# Substitutions in a minibinder against a DUF2730 family protein

The target was a DUF2730 family protein from Alcaligenaceae.

Target sequence: MSIEDLRWGVGLLQWLVMGAIALYAHLMGRNAANAAEVAALRQQLAALEEHVRHLPDQELVHDLAGDVKAVKATLDALREALVPLTTTVDRINNYLLNNK

Starting binder: DEAEEFLERAIEVFKAAGEFNARILARIERRLEAHPGVSPEVIEAAKEATALNEKASSSIVRNIEEQLEEVRRAKAAAQ

All structures and binding outcomes below were computed rather than measured, and should be read as predictions.

## I24V, A45R and A56V

The predicted effect of I24V, A45R and A56V on affinity was beneficial. Unlike the starting binder, this mutant docked convincingly. Binder V24, on the first helix, lay against target D67 and V71. On the second, V56 met target E37 and V38, and R45 hydrogen-bonded to target H51. No substitution could be credited alone, and all three were carried forward as the running best.

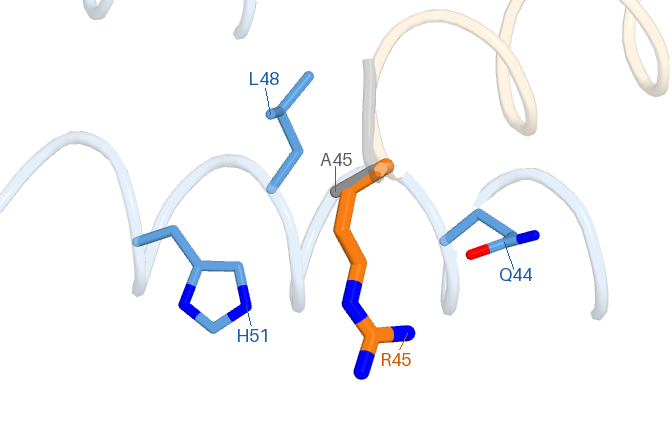
A45R beside target Q44, L48 and H51, with the old side chain gray, the new one orange and target residues blue. These views use one predicted model apiece and draw its polar contacts as dashes; the discussion ignores those that don't recur across predictions.

## V13L and E66K

What V13L and E66K produced was weaker predicted binding. Binder V13 had made no steady contact, whereas E66 had formed a salt bridge with target R30. Lysine might have repelled that arginine, which could explain why no reliable complex emerged.

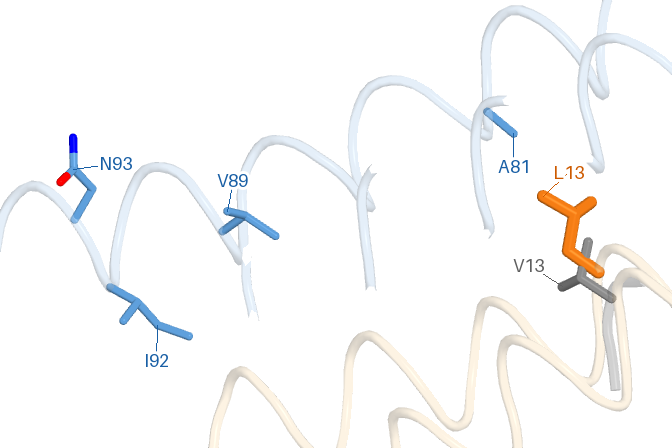
V13L with target A81, V89, I92 and N93.

## R31A and E41R

With R31A and E41R, the complex was expected to be less stable. Binder R31 had paired with target D63 and lain against L64, both probably beyond alanine's reach, while binder E41 had only grazed target H51. The mutant's placement was uncertain.

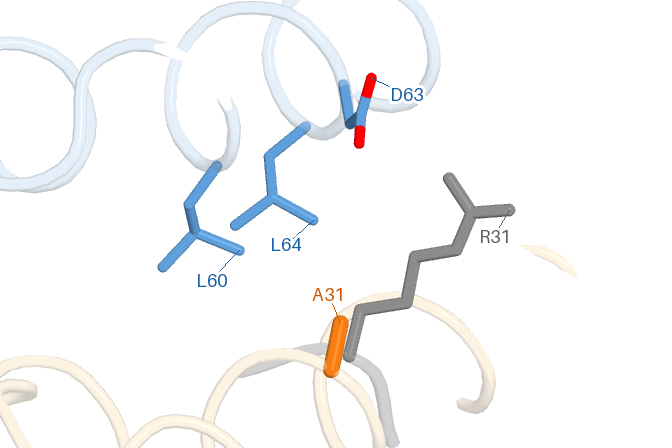
R31A with target L60, D63 and L64.

## N63D, Q67M and K75E

For N63D, Q67M and K75E, the predicted outcome was a large gain of affinity. Binder N63 had hydrogen-bonded to target R30 and N31; the negatively charged aspartate instead formed a salt bridge with R30 and a hydrogen bond to target N34. Binder Q67 had made only glancing contacts, whereas methionine settled against the hydrophobic target residues L85 and V89. Binder position 75 made no steady contact in either form.

Nearby, binder S59 exchanged target E37 for R30, and binder E66 left R30 for target H26. Charge pairing and nonpolar packing plausibly both helped. All three substitutions entered the running best.

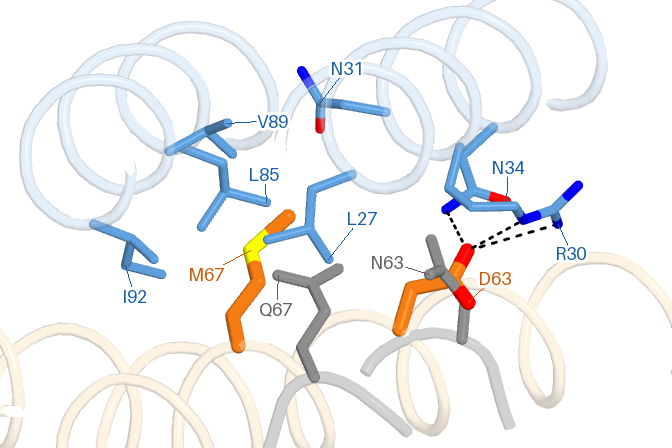
Q67M and N63D with target R30, N31, N34, L85 and V89.

## N21Q, K55R and A77R

With N21Q, K55R and A77R on the binder, predicted affinity fell far below the running best. Binder N21 had rested on target V71 and T74, and binder K55 had paired with target E37; binder A77 had no steady partner. Longer side chains may have fitted poorly, as no dependable binding mode remained.

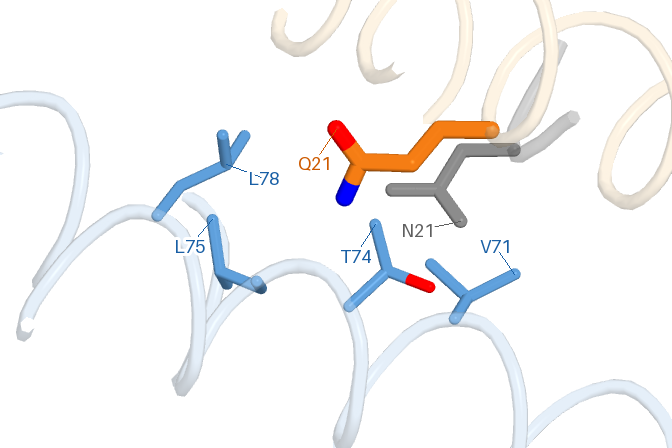
N21Q with target V71, T74, L75 and L78.

## V56L, S59L and E66P

The modelled effect of V56L, S59L and E66P on affinity was severely detrimental, and docking became uncertain. Leucine could not reproduce the hydrogen bonds from binder S59 to target R30 and N34. V56L added bulk against target E37 and V38, and proline might have distorted the second helix.

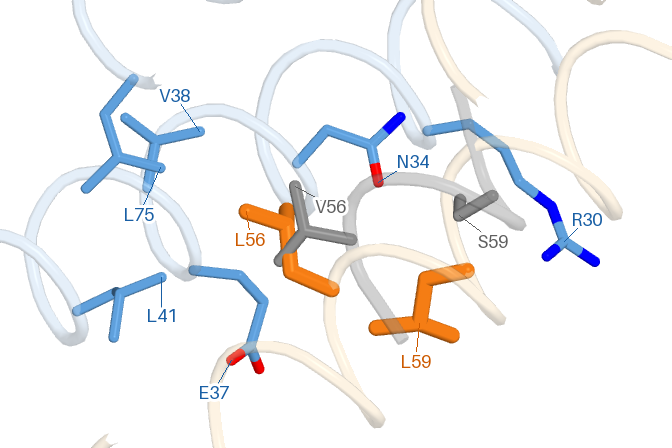
V56L and S59L with target R30, N34, E37 and V38.

## L7S, R27A and R31L

L7S, R27A and R31L produced much weaker predicted binding, without a well-defined complex. Both binder arginines had formed salt bridges with target D67, which neutral replacements could not supply. Serine also offered less nonpolar surface where binder L7 had met target T88.

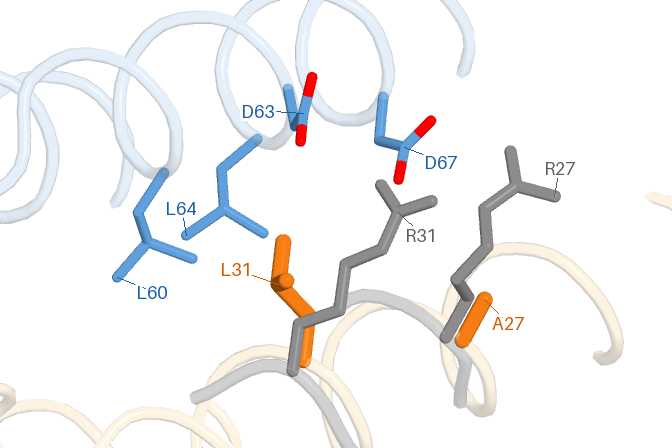
R31L and R27A, laid onto the earlier design's pose, with target L60, D63, L64 and D67.

## H35Q, L52Y and N53I

Once the binder acquired H35Q, L52Y and N53I, the complex was predicted to be far less stable. Binder H35 had hydrogen-bonded to target D57, while binder L52 and N53 had both leaned on target L41. Tyrosine may have crowded that patch, although no trustworthy arrangement was available to show it.

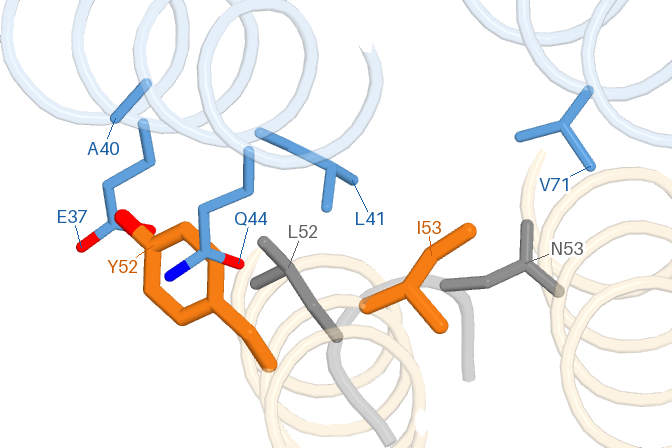
L52Y and N53I with target A40, L41 and Q44.

## F6Y, F14Y and L25F

The prediction for F6Y, F14Y and L25F was a large loss of affinity, with docking unresolved. Binder F6 had covered target P84 and L85, and binder F14 had covered target L78, A81 and L82. Hydroxyl groups were probably costly to bury there, though enlarging binder L25, which had skimmed target L45, could also have mattered.

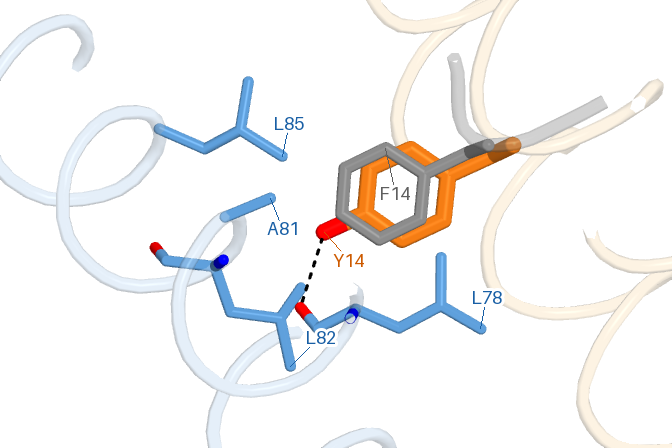
F14Y with target L78, A81, L82 and L85.

## A17K, V38Y and I60L

In the A17K, V38Y and I60L mutant, computed affinity decreased sharply relative to the running best. The original residues had touched target L78, L55 and N34, respectively. A charge beside leucine or altered side-chain shapes might explain the lack of a settled complex.

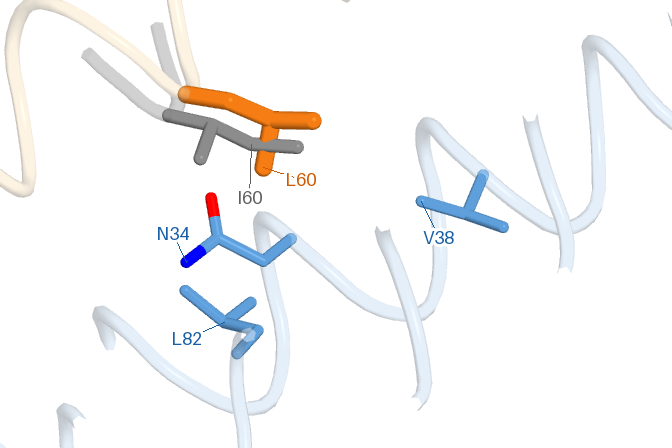
I60L with target N34, V38 and L82.

## R27N, I28L and S59F

The expected effect of R27N, I28L and S59F on affinity was strongly detrimental, and the binder could not be placed reliably. The substitutions removed a charge paired with target D67, reshaped a side chain against target L64 and V68, and replaced the hydroxyl bonded to target R30 and N34 with a bulky ring.

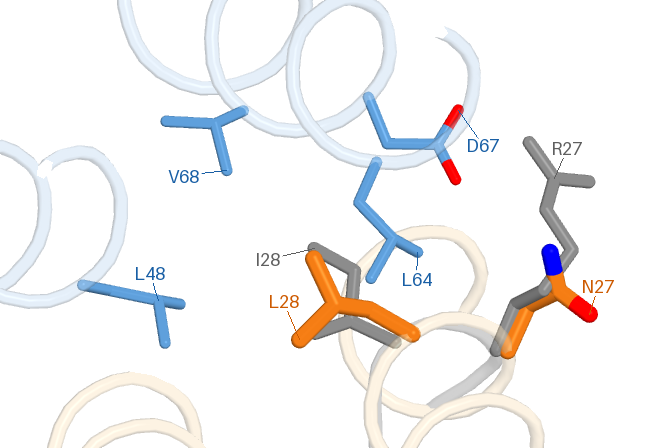
I28L and R27N with target L48, L64, D67 and V68.

## V38I and R45V

What V38I and R45V produced was far weaker modelled binding. Yet binder I38 kept target L55 and added L60, while binder V45 kept target H51 and added L48 and a backbone hydrogen bond to Q44. These local contacts did not explain the decline. More distant shifts, including lost hydrogen bonds to target R30 and H26, may have contributed.

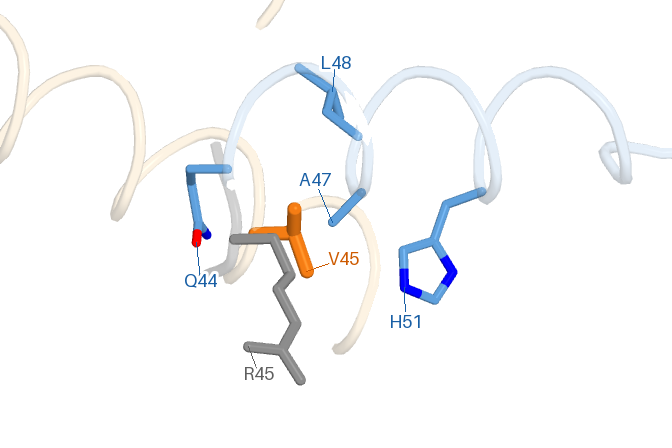
R45V with target Q44, A47, L48 and H51.

## A17Y, H35K and A74R

With A17Y, H35K and A74R, the complex was expected to be about as stable as before. Binder Y17 spread from target L78 onto T74 and A77, and binder K35 replaced a hydrogen bond to target D57 with a salt bridge. A74R traded target Y95 for L96. Lost packing elsewhere perhaps offset any gains, and the running best stayed unchanged.

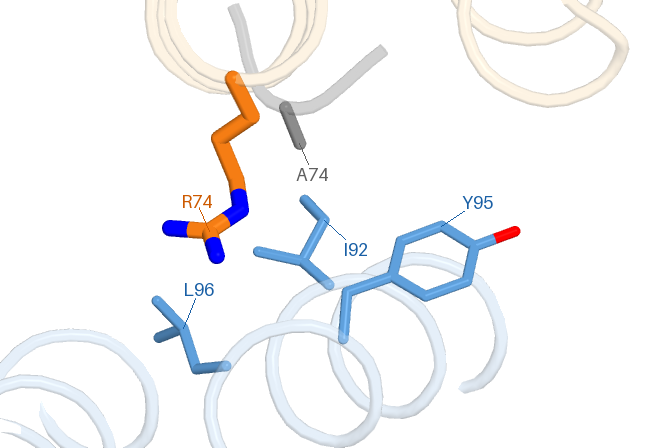
A74R with target I92, Y95 and L96.

## E2N, I60V and E70D

For E2N, I60V and E70D, the predicted outcome was a steep loss of affinity, with no convincing docking. Binder E2 had been peripheral, but I60 had contacted target N34, and binder E70 had reached target L23 and I92. Shorter side chains may have fallen short of those partners.

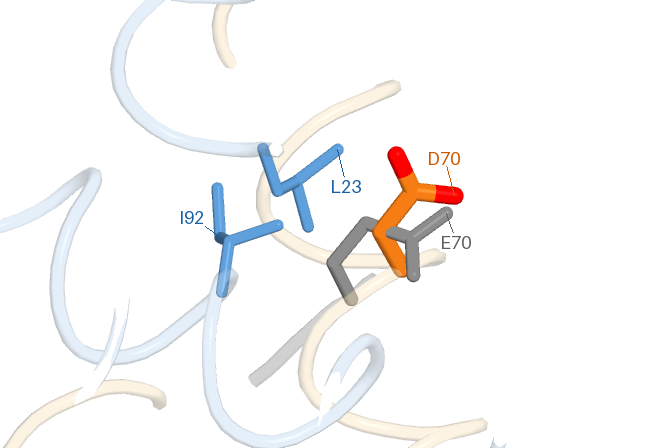
E70D with target L23 and I92.

## E48P and K55R

With E48P and K55R on the binder, predicted affinity decreased relative to the running best. Despite retaining the charge, binder R55 lost lysine's salt bridge to target E37. Binder position 48 still only brushed target Q44, but proline may have strained the helix.

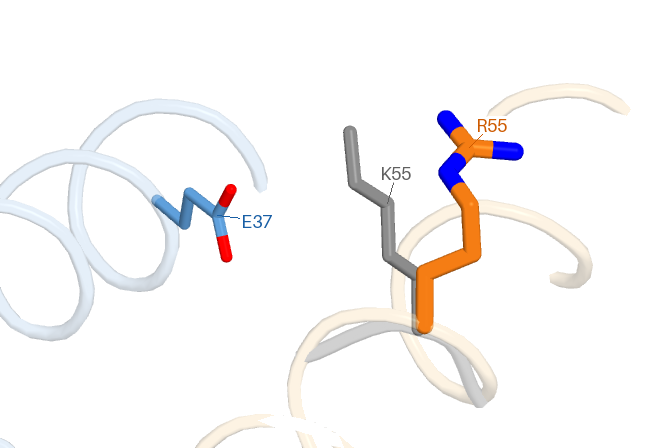
K55R with target E37.

## F14W and E48D

The computed effect of F14W and E48D on affinity was highly detrimental, leaving the binding mode undefined. Tryptophan may have been too large for the site of binder F14 among target L78, A81 and L82. E48D altered only a marginal contact, although aspartate favors helices less than glutamate.

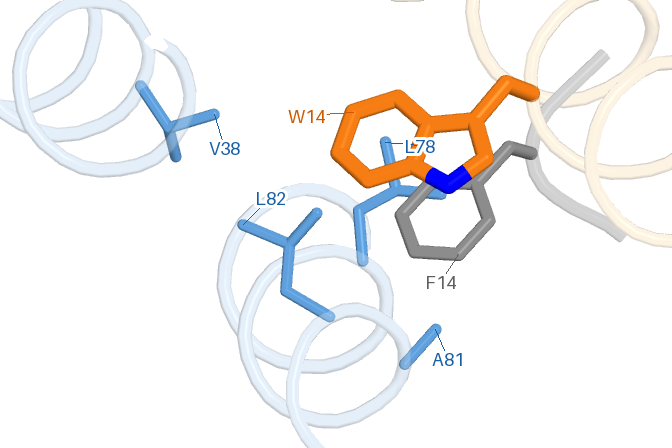
F14W with target V38, L78, A81 and L82.

## L32I, E66Q and A74D

L32I, E66Q and A74D gave much weaker predicted binding. Binder I32 still met target L64. Binder Q66 kept the hydrogen bond to target H26 but lost L27, and A74D exchanged target Y95 for L96. A74R had made the same exchange in a tolerated mutant, so the added negative charge or lost packing, including binder M67 on target L85, may have mattered more.

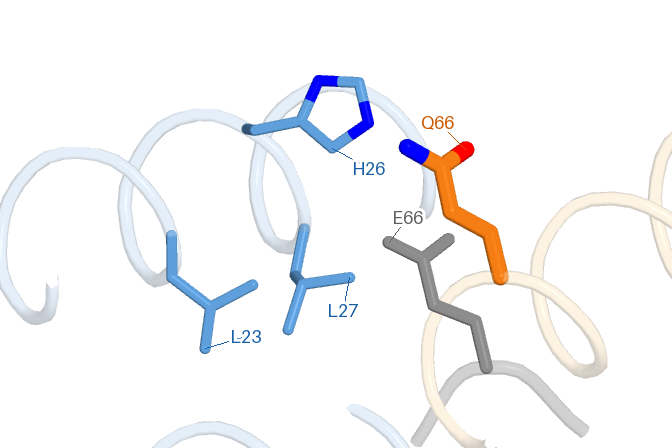
E66Q with target L23, H26 and L27.

## A10Q and A46V

Once the binder acquired A10Q and A46V, the complex was predicted to be more stable. Binder Q10 reached target L85, where alanine had made no steady contact, and binder V46 offered target L48 a larger nonpolar side chain. Binder I60 also gained target L82. Fuller packing was the likely benefit, and both substitutions were kept.

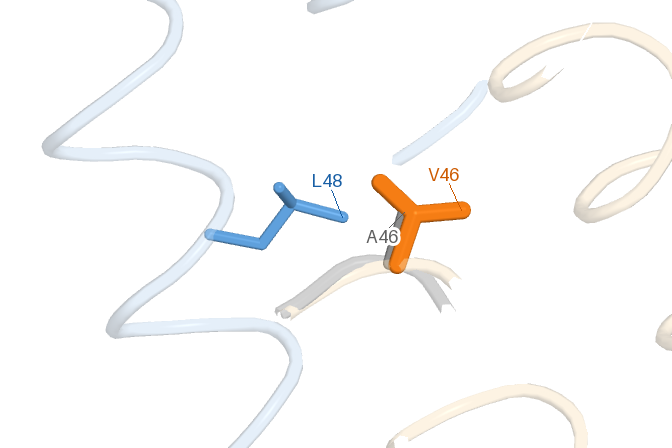
A46V with target L48.

## The design with A10Q, I24V, A45R, A46V, A56V, N63D, Q67M and K75E

This design was the best overall, with a confidently modelled interface and far better predicted binding than the start.

Final binder: DEAEEFLERQIEVFKAAGEFNARVLARIERRLEAHPGVSPEVIERVKEATALNEKVSSSIVRDIEEMLEEVRRAEAAAQ

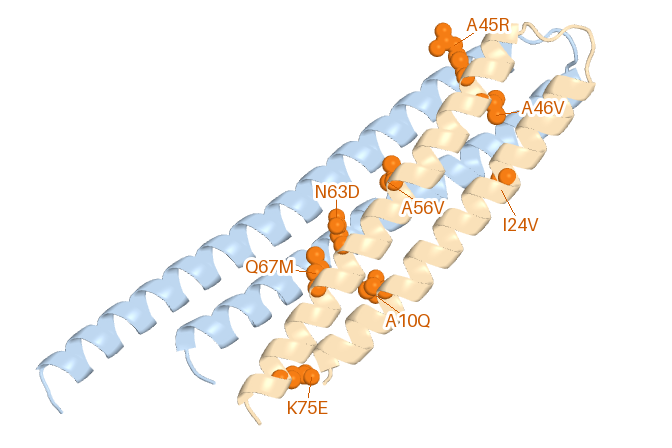
The final complex, with the target pale blue, the binder pale orange and side chains that differ from the start as orange spheres.

The predictions favored closely fitted nonpolar side chains on both binder helices: F14 against target L78 and L82, V24 against target V71, V46 against target L48, V56 against target V38, and M67 against target L85 and V89. Binder Q10 extended this packing. They also favored complementary charges, with binder R27 and R31 facing target D67 and D63, binder K55 facing target E37, and binder D63 facing target R30. Hydrogen bonds joined the small binder S59 to target R30 and N34, and binder R45 to target H51.

Because substitutions came in groups, individual cautions remained tentative. On the binder, the predictions disfavored larger aromatics at 14, bulky hydrophobes at 59, arginine at 55, reshaping I60, replacing E66, removing the arginines at 27, 31 or 45, and proline within the second helix.